User: The target is a thioesterase superfamily protein from Pseudomonadota.

Target sequence: MNLIFRLLCVILGAWRGKALGLEEVSRVCFRVWPLDLDLNLHLTNSRYLALMDLGRTDLILRSGVWRAMRAQRLGVVLGGSALRFRRPLAPFARFTLETRLLGWDERWMYVEQVFIGPEGIACKAAMRAGFVKAGKLVPPGPVLAGLRPDAAAYGPPAPSWALDWAALEAQFAG

Starting minibinder: SPALTDREAAEALASVSYGAYKAAKRNGDDEELIQIYLKFYQALMRALNGEEDAEDVLNDLADILNQ

Every structure and outcome here is a computed prediction, unconfirmed by experiment.

In round 1, does A3M compromise recognition of the target?

Model: Yes, predicted recognition is severely compromised. In the binder's opening loop, A3 rests against target A19 and R62 and shares a backbone hydrogen bond with target G17. Methionine lies along target G17, K18 and A19, but that bond is lost, as is the one from binder S1 to target A19. The longer side chain probably displaces the loop.

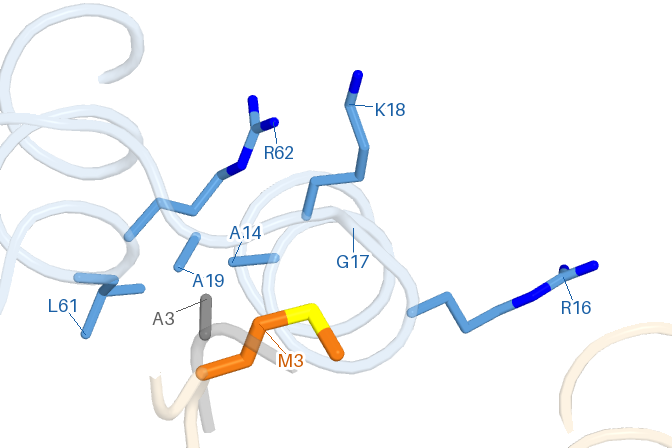
A3M, with the old side chain gray, the new one orange and target residues, including G17, A19 and R62, blue. Throughout, dashed lines are the polar contacts of just the one model drawn; only those that persist from model to model count as bonds in the text.

User: Would E8W hurt how this binder sticks to the target?

Model: Yes, it's predicted to hurt badly. E8, in binder helix 1, touches target W66 and forms a salt bridge with R67. Tryptophan reaches target L61, W66 and R70 but gives up the bridge, and the binder loop loses its backbone bonds to target G17 and A19. Extra hydrophobic contact apparently cannot repay those losses.

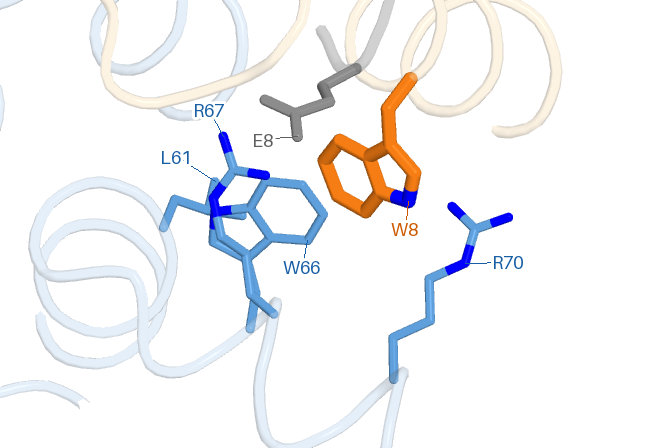
E8W with target L61, W66, R67 and R70.

User: Does binding get worse or better with E11D plus Y37N?

Model: Much worse, by prediction. In helix 1, the shorter aspartate loses E11's salt bridge to target R70 despite keeping the charge. In helix 2, Y37 leans on target I4, whereas asparagine only grazes I4 and L8. Either loss could be responsible.

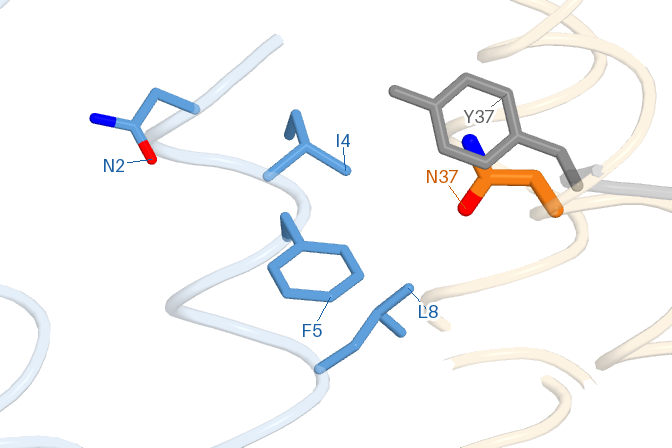
Y37N with target N2, I4, F5 and L8.

User: Does A3D confer improved recognition of the target?

Model: No, predicted recognition worsens sharply. The variant cannot be placed reliably, so its contacts are unknown. With methionine also failing, this loop position may need a small side chain to sit near the target backbone.

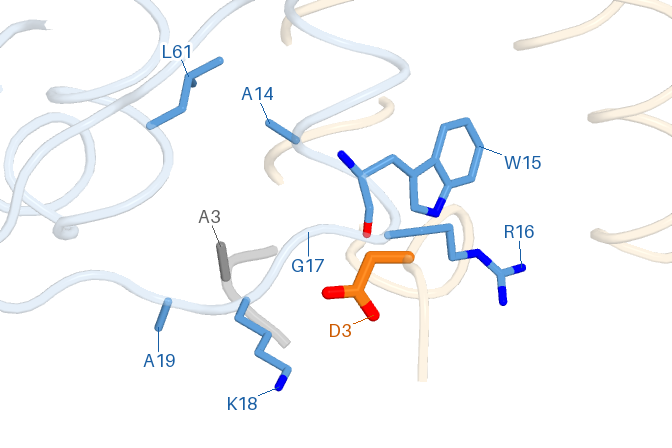
A3D laid onto the reference pose, near target G17, K18 and A19.

User: L4W: good idea or bad idea for binding?

Model: Bad idea; modelled binding drops. Binder L4 sits against target A14 and W66. Tryptophan adds target I11, W15 and L61, plus a hydrogen bond to the A14 backbone, but binder S1 and A3 lose their backbone bonds to target A19 and G17. Fitting the ring seems to cost the loop its alignment.

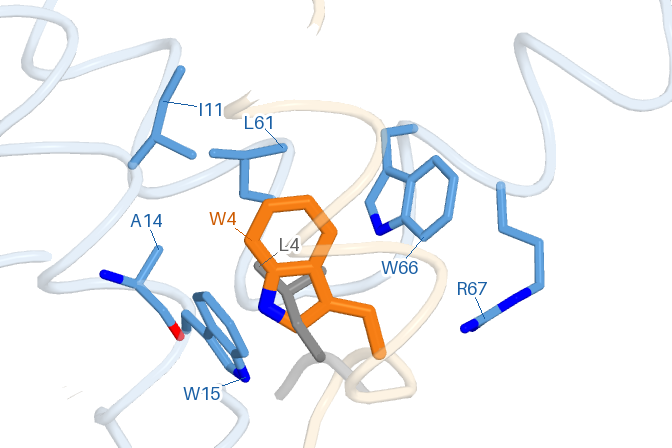
L4W with target I11, A14, W15, L61 and W66.

User: Does A9D with A10G compromise recognition?

Model: Yes, it is expected to suffer greatly. In helix 1, A9 lies against target W15 and A10 skims it. No dependable pose emerges for the variant. Aspartate may sit poorly against the ring, and glycine may loosen the helix, but the effects cannot be separated.

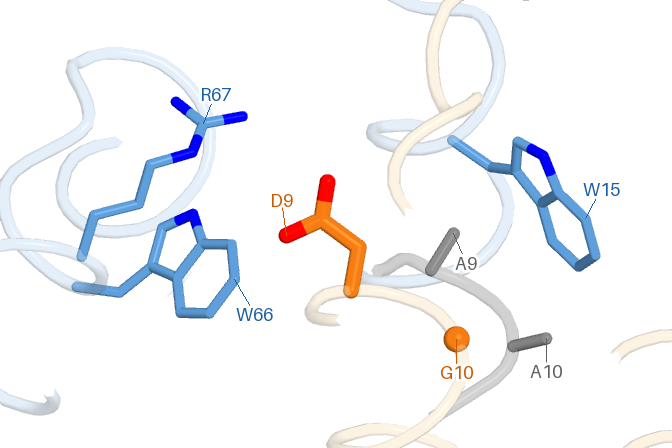
A9D and A10G laid onto the reference pose, with target W15, W66 and R67.

User: Would T5L hurt how the binder sticks?

Model: Yes, it's predicted to hurt a lot. T5, in the loop just before helix 1, only brushes target R67, and the variant's placement is uncertain, so contacts don't explain the drop.

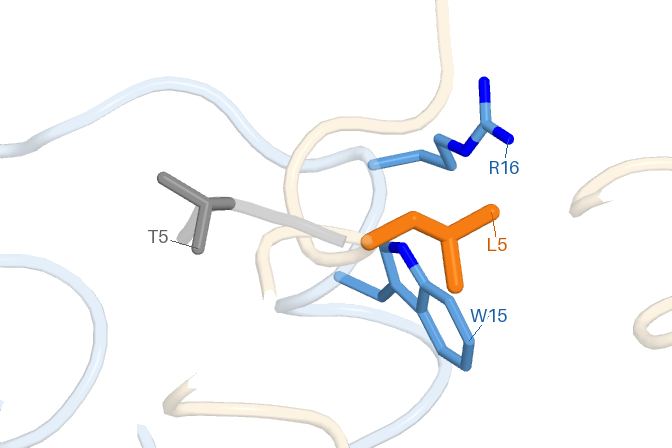
T5L laid onto the reference pose, with target W15 and R16.

User: Is binding worse or better with T5V?

Model: Far worse, the prediction says, again without a reliable pose. Valine is about threonine's size but lacks its hydroxyl. Threonine often caps the start of a helix through that group, so a lost cap could account for both mutations here.

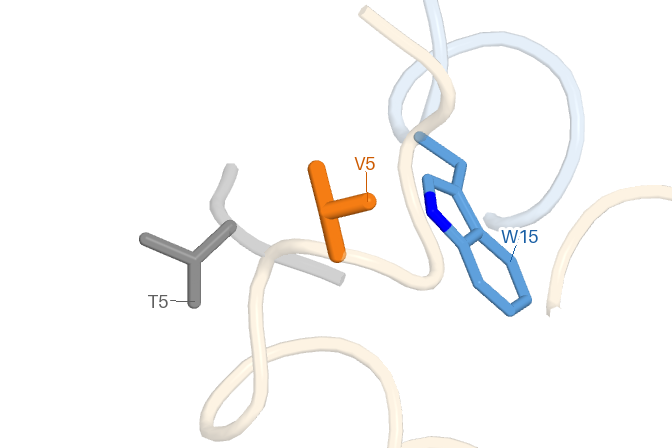
T5V laid onto the reference pose, with target W15.

User: Do A9L and L13M together improve recognition?

Model: No, computed recognition worsens greatly. Binder A9 meets target W15, while L13, one helical turn along, meets target L8, I11, L12 and W15. The new contacts are unresolved. Leucine might crowd W15, though methionine could also be at fault.

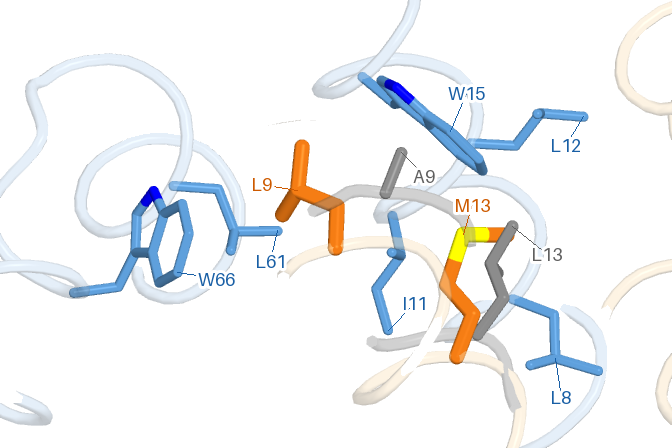
A9L and L13M with target L8, I11, L12 and W15.

User: P2L with L4E: good or bad for binding?

Model: Bad; predicted binding falls steeply. Binder P2 lightly touches target G17 and A19, and L4 has hydrophobic partners in target A14 and W66. The variant has no trustworthy placement. Burying glutamate there could be costly, and removing proline may slacken the loop.

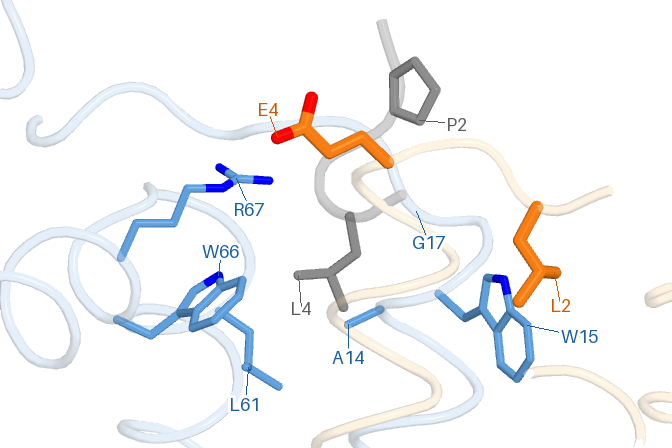
P2L and L4E laid onto the reference pose, near target A14, G17 and W66.

User: Does S1F with L13V compromise recognition?

Model: No, predicted recognition improves, and this variant replaces the start as the reference. Binder F1 keeps the backbone bond to target A19 and also rests against that residue. The smaller V13 keeps target I11 and L12 but lets go of L8 and W15.

Elsewhere, binder L4 gains contact with target W15, binder A12 with target I11, and binder Y37 with target F5, while binder D6 stops packing against W15. The interface may settle more comfortably, but neither mutation can be credited alone.

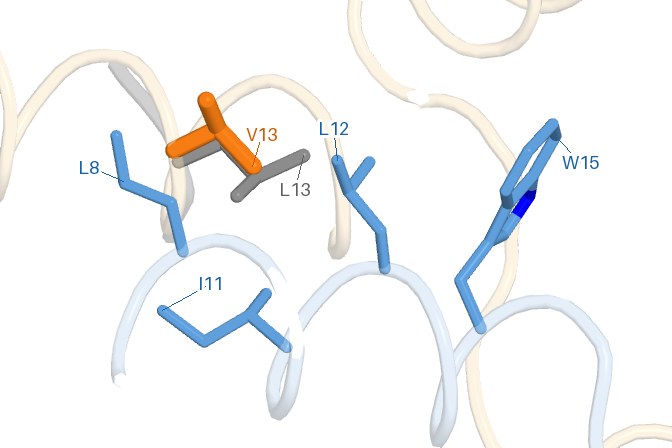
L13V with target L8, I11, L12 and W15.

User: Would adding A3Y and T5I hurt how this reference sticks?

Model: Yes, it's expected to hurt severely. Binder A3 nestles against target A19 and R62, and T5 now grazes target W15. The variant cannot be positioned with confidence. Loop crowding and a lost helix cap would both fit the earlier rounds.

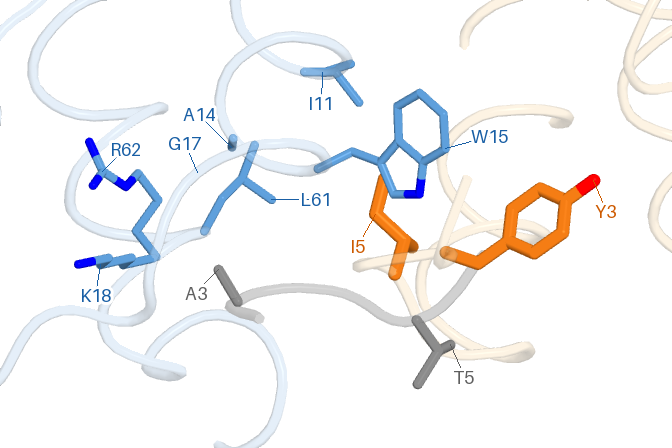
A3Y and T5I laid onto the reference pose, near target W15, G17 and R62.

User: Does binding get worse or better with D6N?

Model: Most likely neither; predicted binding is about the same, so the reference keeps D6. At the start of helix 1, both aspartate and asparagine hydrogen-bond to target W15, suggesting that the charge is dispensable.

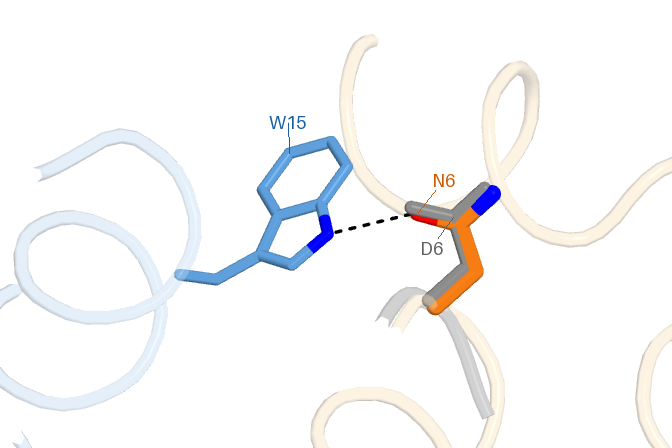
D6N with target W15.

User: Does A12I confer improved recognition?

Model: Yes, modelled recognition improves, and A12I joins the reference. In helix 1, A12 touches target I11. Isoleucine keeps that contact and also reaches target W66, although binder V13 loses touch with target L12. The larger hydrophobic side chain plausibly fills space between target I11 and W66.

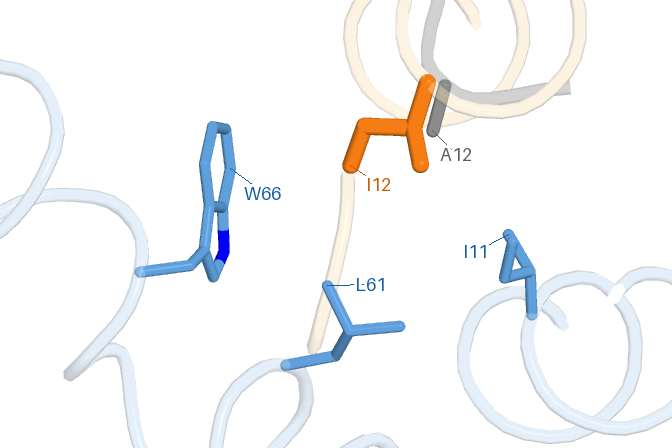
A12I with target I11, L61 and W66.

User: E55Y plus A62Y: good idea or bad idea?

Model: Neither, really. Predicted binding holds steady, and the reference stays. In helix 3, Y55 lies against target W15 as E55 does. Y62 presses on target L12 and R16, which alanine hardly reaches, and binder V13 regains target L12. The contacts don't explain why this brings no gain.

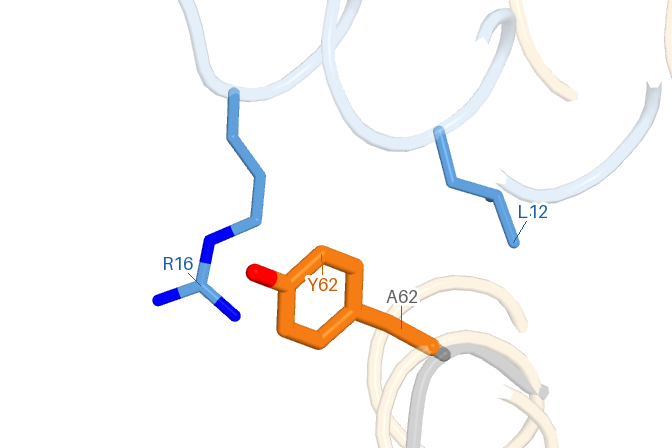
A62Y with target L12 and R16.

User: Which design is best overall?

Model: The one carrying S1F, A12I and L13V, which ranks far above the start and has a confidently predicted interface.

Its sequence: FPALTDREAAEIVASVSYGAYKAAKRNGDDEELIQIYLKFYQALMRALNGEEDAEDVLNDLADILNQ

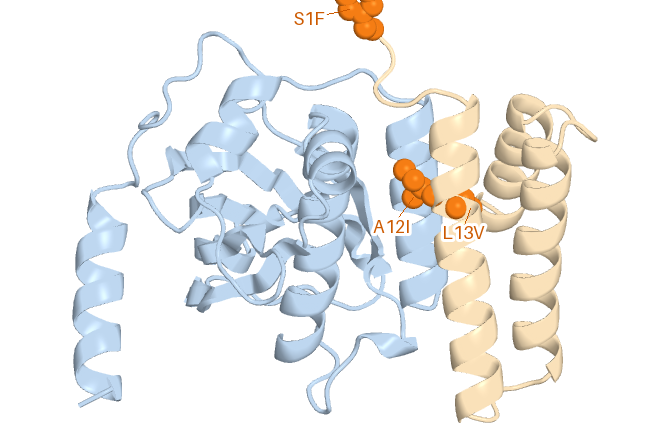
The final complex, with the target pale blue, the binder pale orange and the side chains changed by S1F, A12I and L13V as orange spheres.

User: What does this target want from a binder?

Model: The predictions favor a loop that hydrogen-bonds to the backbone of target G17 and A19, with a small A3, a medium-sized hydrophobic L4 and threonine at binder position 5.

In helix 1, they favor aliphatic side chains: A9 against target W15, I12 against target I11 and W66, and V16 against target L7 and L8. Binder V13, against target I11, is favored in combination with F1. Around these, binder E8 and E11 pair with target R67 and R70, and binder position 6 accepts aspartate or asparagine as a partner for target W15. From the other helices, binder Y37, F40, L58 and L65 cover target I4, F5, L8, L12 and W15, though none is varied alone.

The predictions argue against bulk or charge at binder position 3, tryptophan at 4 or 8, and hydrophobic replacements at 5. From paired mutations only, they also caution against acids at 4 or 9, bulk at 9, and shorter side chains at 11 or 37. Added contact appears to help only when the loop's backbone bonds and the salt bridges are largely preserved, and even then it may bring nothing.